# Mutations in a minibinder against a MarR family regulator

The target was a MarR family winged helix-turn-helix transcriptional regulator from Alphaproteobacteria.

Target sequence: MKVSKNDLRCLNLLTEQPAKPGYIGAELGLTSGSVTALLDRLEKAGLAKRVRDPHDRRSVIIHPTDHLFEALGPLYAGVAKSIAEIGTSYPPRELALAVKHLSDACTAYEKAVKDSY

Starting binder sequence: MTKKEAFELYELLMLKNDKEMFEEILSVMKKNDEDSEETKKAIKKIIKKYARKAVKDFLKFKELLENN

A model of the two together, with the target as the first chain:
Amino acid sequence: MKVSKNDLRCLNLLTEQPAKPGYIGAELGLTSGSVTALLDRLEKAGLAKRVRDPHDRRSVIIHPTDHLFEALGPLYAGVAKSIAEIGTSYPPRELALAVKHLSDACTAYEKAVKDSY
Amino acid sequence: MTKKEAFELYELLMLKNDKEMFEEILSVMKKNDEDSEETKKAIKKIIKKYARKAVKDFLKFKELLENN
């Protein structure tokens, strides 16, 4: 999938929270016309959608689509499924030891990263 | 932020996601029978949650690389 720099910035914003076009424009430093063109492009690609604001029927809120997450991430969906299958393959006591191992690994990694700065 | 620092942050986030996923799976398995339909449904939701989180982390990582 090929997206412009501003398309990527918009998608990152939307994956944190749905947003109104005005907020998107302010955050990206874009005119309203540029935001409209960007959103039209993302919607045509199936990556974002306009949803009527339930609290203000005259306005829309922009949401990322499930397509964004499924099309960009078939690898990530497969990896998440594989990791979950590993986790469920252990009885609870053994899974708790795996969690402890991962927790210790995170701590060690955080320390190594902090010590290098 | 250097490219090296961005990669290191991304790697740490992936480790934390795996830990958190296992914590959630463990919680579900302690609460329910391992083969129950409730367990299977909860695990499916966990998988979707972490797959979406991985996409979000990757998009952020790519933005950090492209802004430098």

All structures and outcomes described here were predicted computationally, and none was measured.

## Design 1: E5K, F22L

According to the prediction, E5K with F22L made the binder better at holding the target, and this design became the current lead. Both mutations lay in binder helix 1. K5 rested against target Y117, as the glutamate had. F22 had spanned target I83, G87, L95, A98 and L102, whereas leucine kept only I83 and L95. The smaller side chain may have let the helix seat differently, since binder Y10 gained a hydrogen bond to target Y76.

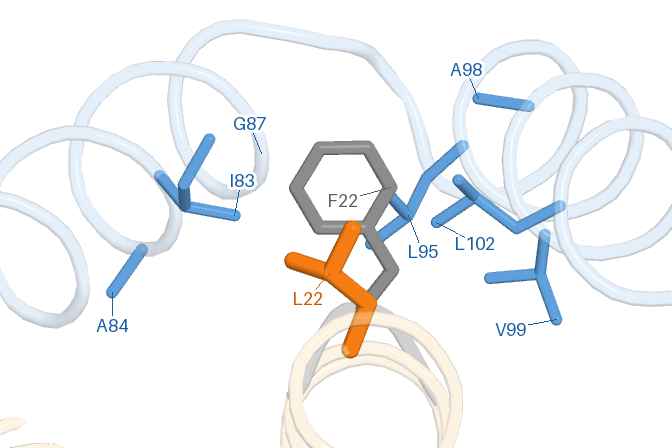
Binder F22L near target I83, L95 and L102, with the old side chain gray, the new one orange and target residues blue. Throughout, dashed lines are the polar contacts of just the one model drawn; the text goes by what most predictions agree on, which may be fewer bonds.

## Design 2: E8R, K19L, M21Y, I47E

After E8R, K19L, M21Y and I47E, the binder showed a loss in predicted affinity relative to the current lead. In helix 1, R8 gave up a backbone hydrogen bond with target Y109, L19 kept the lysine's contacts, and Y21 left target A84 while hydrogen-bonding to the A80 backbone. In helix 2, E47 placed a charge against target A80 and A84. No single cause could be assigned.

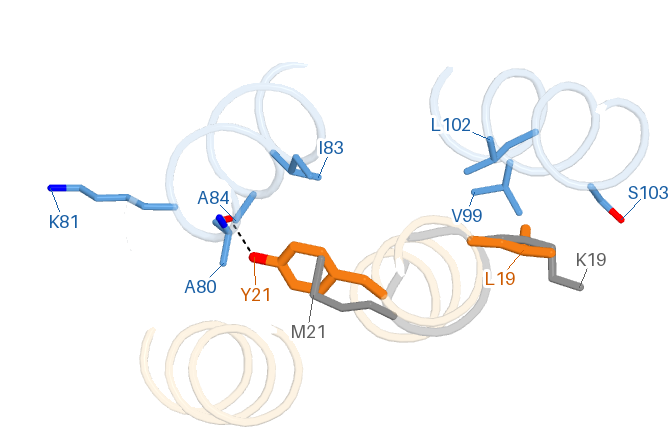
Binder M21Y and K19L near target A80, I83, L102 and S103.

## Design 3: E8D, D18T, M21Q, I47T

With E8D, D18T, M21Q and I47T, the modelled association seemed to improve, and all were carried forward. D8 traded the backbone hydrogen bond with target Y109 for a hydrogen bond to Y117. T18 removed a charge from beside hydrophobic target I83, and Q21 hydrogen-bonded to the target A80 backbone while still lying against I83. T47 touched target A80 and K81 instead of K81 and A84. Neutral polar side chains plausibly suited this patch, although their contributions were not separated.

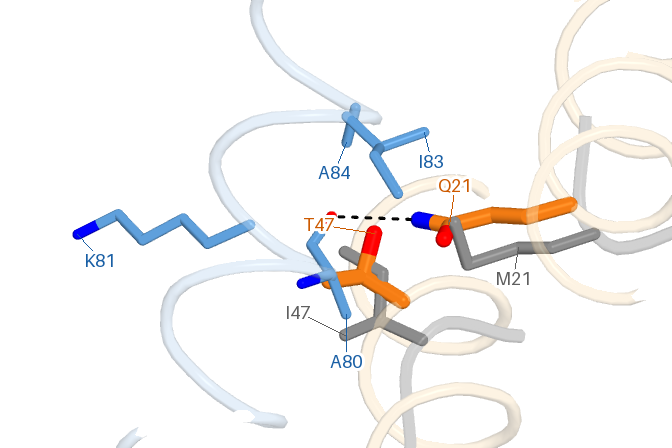
Binder M21Q and I47T near target A80, K81, I83 and A84.

## Design 4: K4E, M29R

The K4E, M29R variant was set against the current lead, and its predicted binding was indistinguishable, so the lead stayed. Binder position 4 only grazed target Y117 with either charge. Further along helix 1, M29 had covered target T88 and P92. Arginine kept P92 and hydrogen-bonded to the backbone of target G87 and Y90, apparently an even exchange.

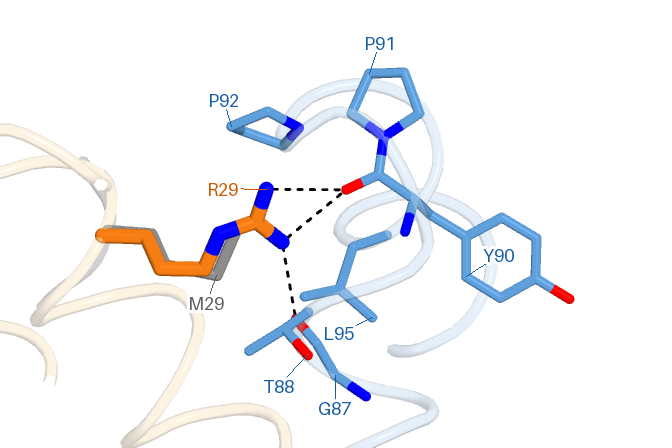
Binder M29R near target G87, T88, Y90 and P92.

## Design 5: Q21M, K30E, K62A, E66K

Q21M, K30E, K62A and E66K were predicted to make the binder no better or worse at holding the target, and were not kept. M21 exchanged the hydrogen bond to target A80 for contact with A84, suggesting that this bond was dispensable. E30 merely brushed target P92. In helix 2, A62 and K66 both stayed against target L8, and K66 also reached target K5 and hydrogen-bonded to the V3 backbone.

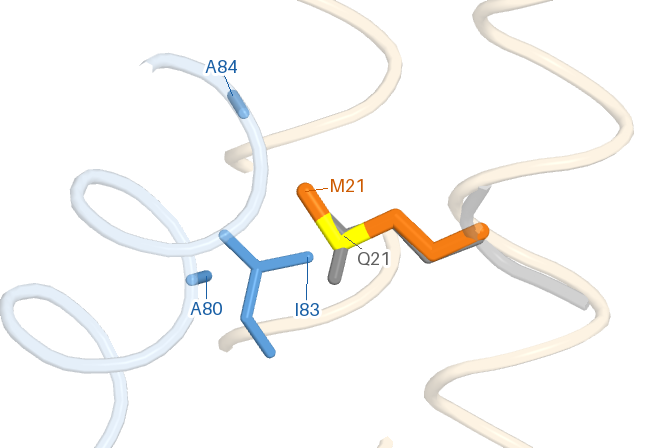
Binder Q21M near target A80, I83 and A84.

## Design 6: I25L, L59P

After I25L and L59P, the binder showed a large loss in computed affinity. L25 shifted from target A84 to G87, T88 and L95. In helix 2, L59 had rested on target L68 and L72 and made a backbone hydrogen bond with N12, but proline made no stable contact. Neighboring binder K60 lost its links to target N12 and E16. Proline lacks a backbone NH and distorts helices, making it the likelier cause.

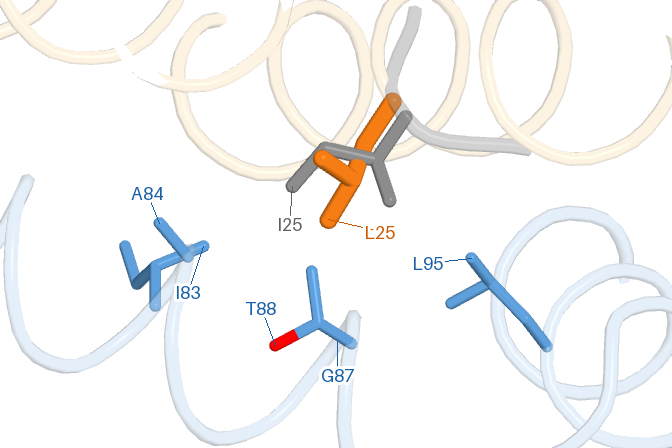
Binder I25L near target A84, G87, T88 and L95.

## Design 7: E11G, E34S

With E11G and E34S, the predicted association seemed to hold, and the current lead was retained. Glycine removed both the hydrogen bond and the packing between binder position 11 and target Y109. Serine, in the binder's loop, let go of target P92. Neither glutamate appeared essential.

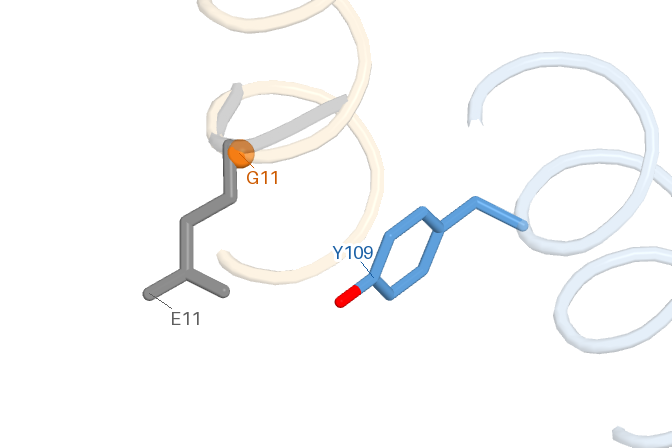
Binder E11G beside target Y109.

## Design 8: L9M, F58Y

Against the current lead, the L9M, F58Y variant was indistinguishable in modelled binding and was set aside. Binder position 9 only skimmed target V113 with either residue. In helix 2, Y58 lay against target Y76 as phenylalanine had, and its added hydroxyl made no hydrogen bond to the target.

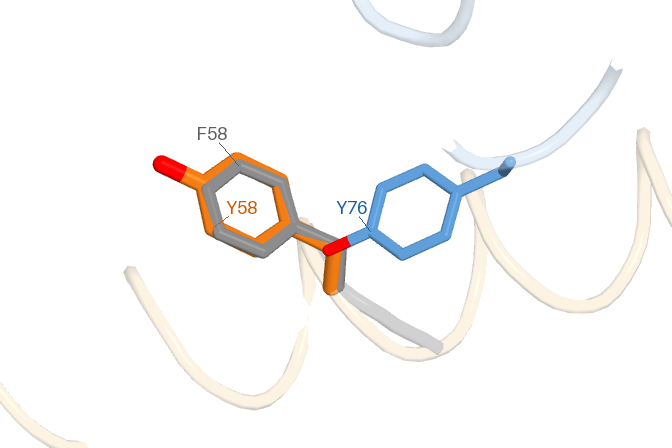
Binder F58Y beside target Y76.

## Design 9: K5E, T47E

According to the prediction, K5E with T47E left the binder no better or worse at holding the target, and the lead stood. E5 preserved the packing and backbone hydrogen bond with target Y117, while E47 preserved contact with target A80 and K81. Charge seemed to matter little at either position, which pointed tentatively to F22L in design 1 and away from I47E in design 2.

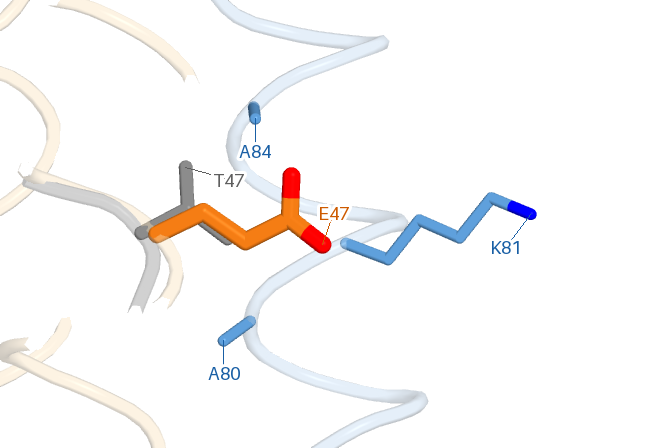
Binder T47E near target A80, K81 and A84.

## Design 10: K16V, M29Y, I43E, K56H

After K16V, M29Y, I43E and K56H, predicted affinity fell sharply, and the binder could not be placed reliably on the target. In the current lead, K16 had touched target C106 and formed a salt bridge with E110, which valine cannot do. Binder M29 and I43 had both met target T88, and binder K56 had lain on target T15 and F69. Without a dependable structure, the loss could not be traced to one mutation.

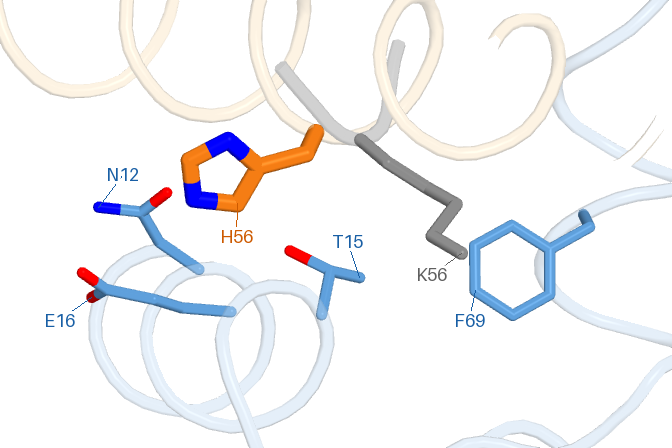
Binder K56H near target N12, T15, E16 and F69.

## Design 11: L15M, F58E

With L15M and F58E, the computed association seemed to improve, giving a new lead. In helix 1, the longer, flexible M15 kept target A105 and C106 and also reached Y109. In helix 2, E58 stayed against target Y76 and added a hydrogen bond, as suits a carboxylate beside a tyrosine. Either change could have contributed.

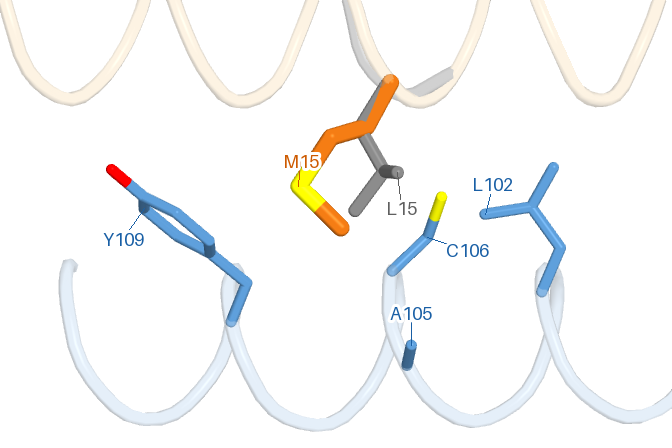
Binder L15M near target A105, C106 and Y109.

## Design 12: E11W, L12F, L22F, E34N

The E11W, L12F, L22F, E34N variant was compared with the current lead, and its predicted binding was inferior. W11 lost the hydrogen bond to target Y109, F12 kept the leucine's partners, and N34 left target P92. F22 spread from target I83 and L95 onto I86, G87, A98 and L102, yet binder K16 lost its salt bridge to target E110. The added aromatic bulk may have displaced helix 1.

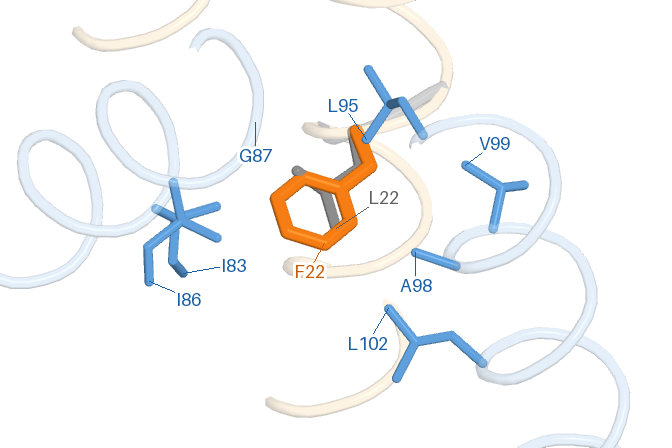
Binder L22F near target I83, I86, L95, A98 and L102.

## Design 13: K4R, K5Y, L9F, K56E

K4R, K5Y, L9F and K56E were predicted to make the binder worse at holding the target. R4 remained peripheral, Y5 gained contact with target V113, and F9 lost it. Binder E11 also parted from target Y109, perhaps because the new rings disturbed this end of helix 1. In helix 2, E56 kept target T15 but lost F69, and its charge may have been unwelcome near target E16.

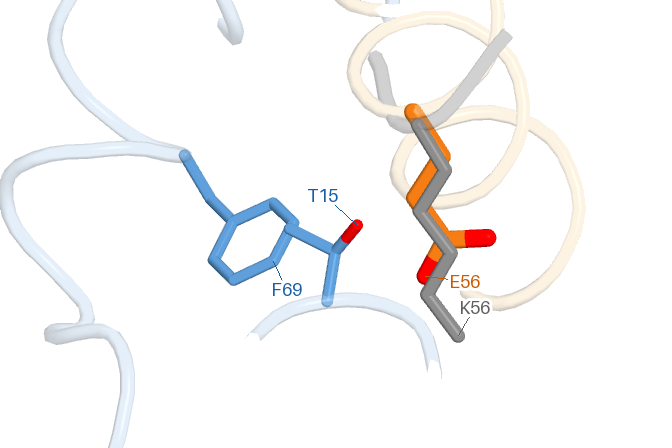
Binder K56E near target T15 and F69.

## Design 14: Y10F, K56M

After Y10F and K56M, the binder showed parity in predicted affinity with the current lead, which was retained. F10 lacked the hydroxyl that had hydrogen-bonded to target Y76 and made only glancing contact. M56 lay on target T15 and F69 just as lysine had, suggesting that a long aliphatic chain sufficed there without a positive charge.

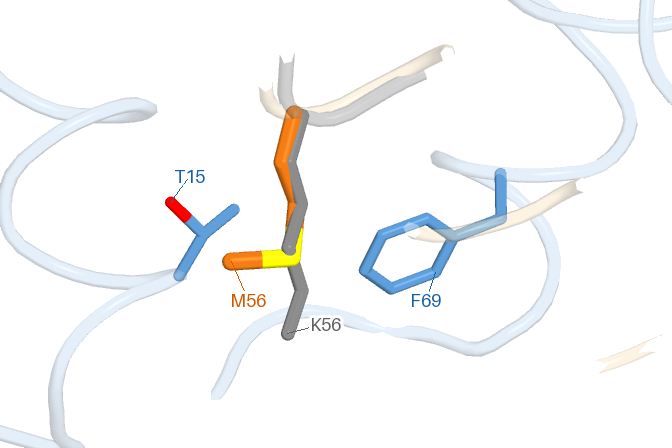
Binder K56M near target T15 and F69.

## Design 15: E34R, A51N

With E34R and A51N, the modelled association seemed to deteriorate. In the binder's loop, R34 traded contact with target P92 for a hydrogen bond to the T88 backbone. In helix 2, A51 had sat against target A77, whereas asparagine only brushed F69, Y76, G78 and A80. A larger polar group may have fitted this close approach poorly, although it was not tested alone.

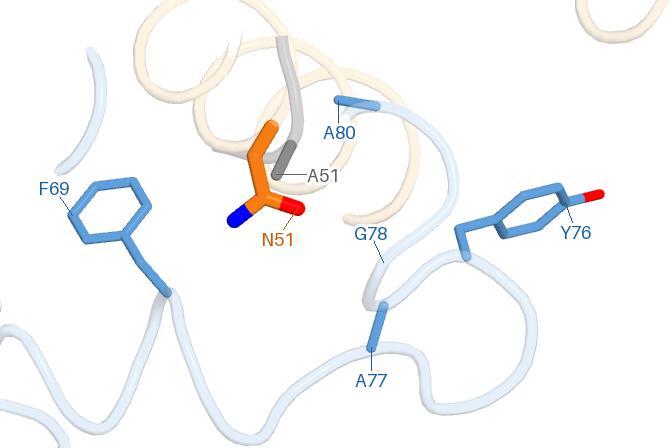
Binder A51N near target F69, Y76, A77 and A80.

## Design 16: K5Q, M15L, Q21M, M29R

The K5Q, M15L, Q21M, M29R variant proved indistinguishable from the current lead in computed binding and was not adopted. Q5 stayed on target Y117 without the backbone hydrogen bond. L15 touched target L102, C106 and Y109, so methionine was not required to reach that tyrosine. M21 again swapped its hydrogen bond for contact with target A84, and R29 again bonded to the target backbone at G87 and Y90.

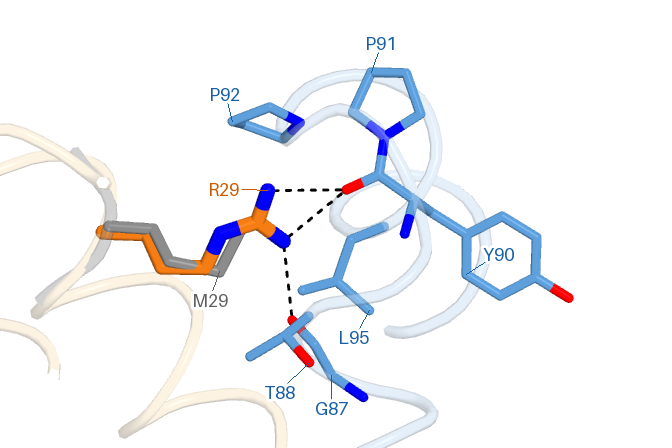
Binder M29R near target G87, T88, Y90 and P92.

## Design 17: Y10H, T18I, E34S, E58R

According to the prediction, Y10H, T18I, E34S and E58R made the binder no better or worse at holding the target, and the lead remained. I18 matched threonine against target I83 and L102, and S34 released target P92. H10 and R58 both gave up hydrogen bonds to target Y76, although R58 still lay against it. Those bonds therefore seemed optional, leaving the gain in design 11 without a clear source.

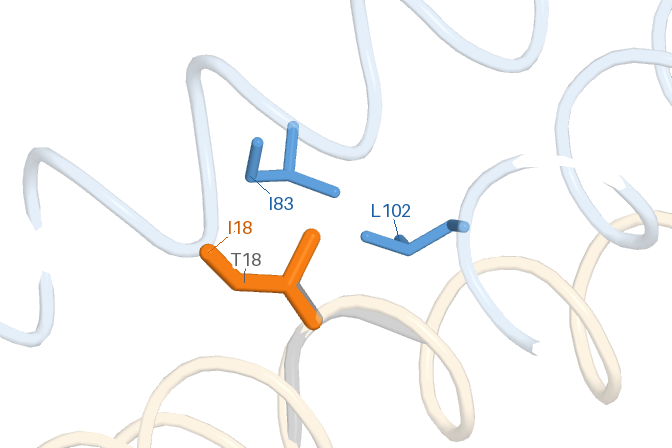
Binder T18I near target I83 and L102.

## Design 18: Y10F, N68S

After Y10F and N68S, the binder showed a gain in predicted affinity over the current lead, and both mutations were kept. F10 again lost the hydrogen bond to target Y76, and binder position 68, at the C terminus, had no lasting contact before or after. Binder I43 gained contact with target T88, but the contacts did not explain the improvement, particularly as Y10F had brought none alongside K56M.

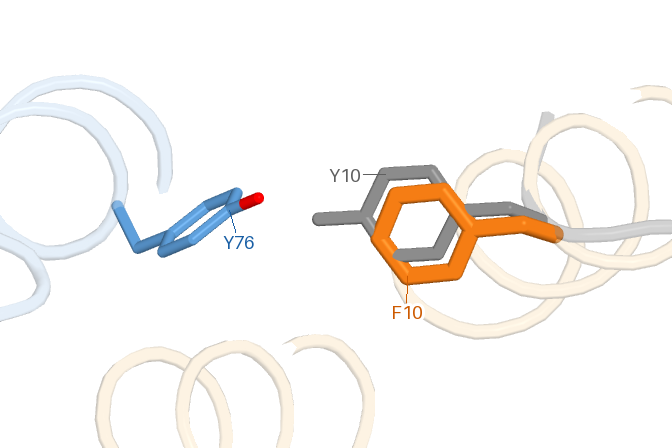
Binder Y10F beside target Y76.

## The resulting binder

Design 18 was the best overall, with a confidently modelled interface and predicted binding far better than at the start. It carried E5K, E8D, Y10F, L15M, D18T, M21Q, F22L, I47T, F58E and N68S.

Final binder sequence: MTKKKAFDLFELLMMKNTKEQLEEILSVMKKNDEDSEETKKAIKKITKKYARKAVKDELKFKELLENS

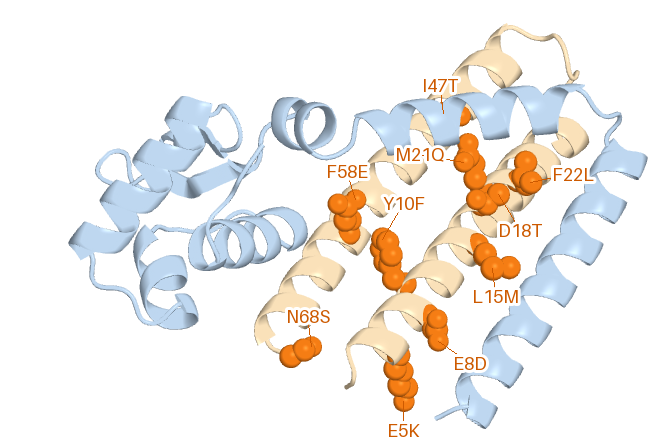
The final complex, with the target pale blue, the binder pale orange and side chains that differ from the start as orange spheres.

## What the predictions favored

Because mutations came in groups, these preferences are inferences. Along binder helix 1, the predictions favored aliphatic side chains: leucine at 12 and methionine or leucine at 15 against target C106 and Y109, leucine at 22 against target I83, and leucine at 26 against target L95 and A96. The best design also kept the salt bridge from binder K16 to target E110 and a hydrogen bond from binder D8 to target Y117. Threonine or isoleucine served at 18, glutamine or methionine at 21, and methionine or arginine at 29.

Along binder helix 2, the predictions favored a small residue at 51, a long lysine or methionine at 56 against target T15 and F69, and an unbroken helix through L59, K60 and E63 facing target N12. Packing from binder position 58 onto target Y76 persisted with aromatic and charged residues alike.

The predictions argued against proline at binder position 59 and against combinations that added aromatic bulk to the contact face of helix 1. Extra hydrogen bonds or wider contact alone did not reliably improve predicted binding.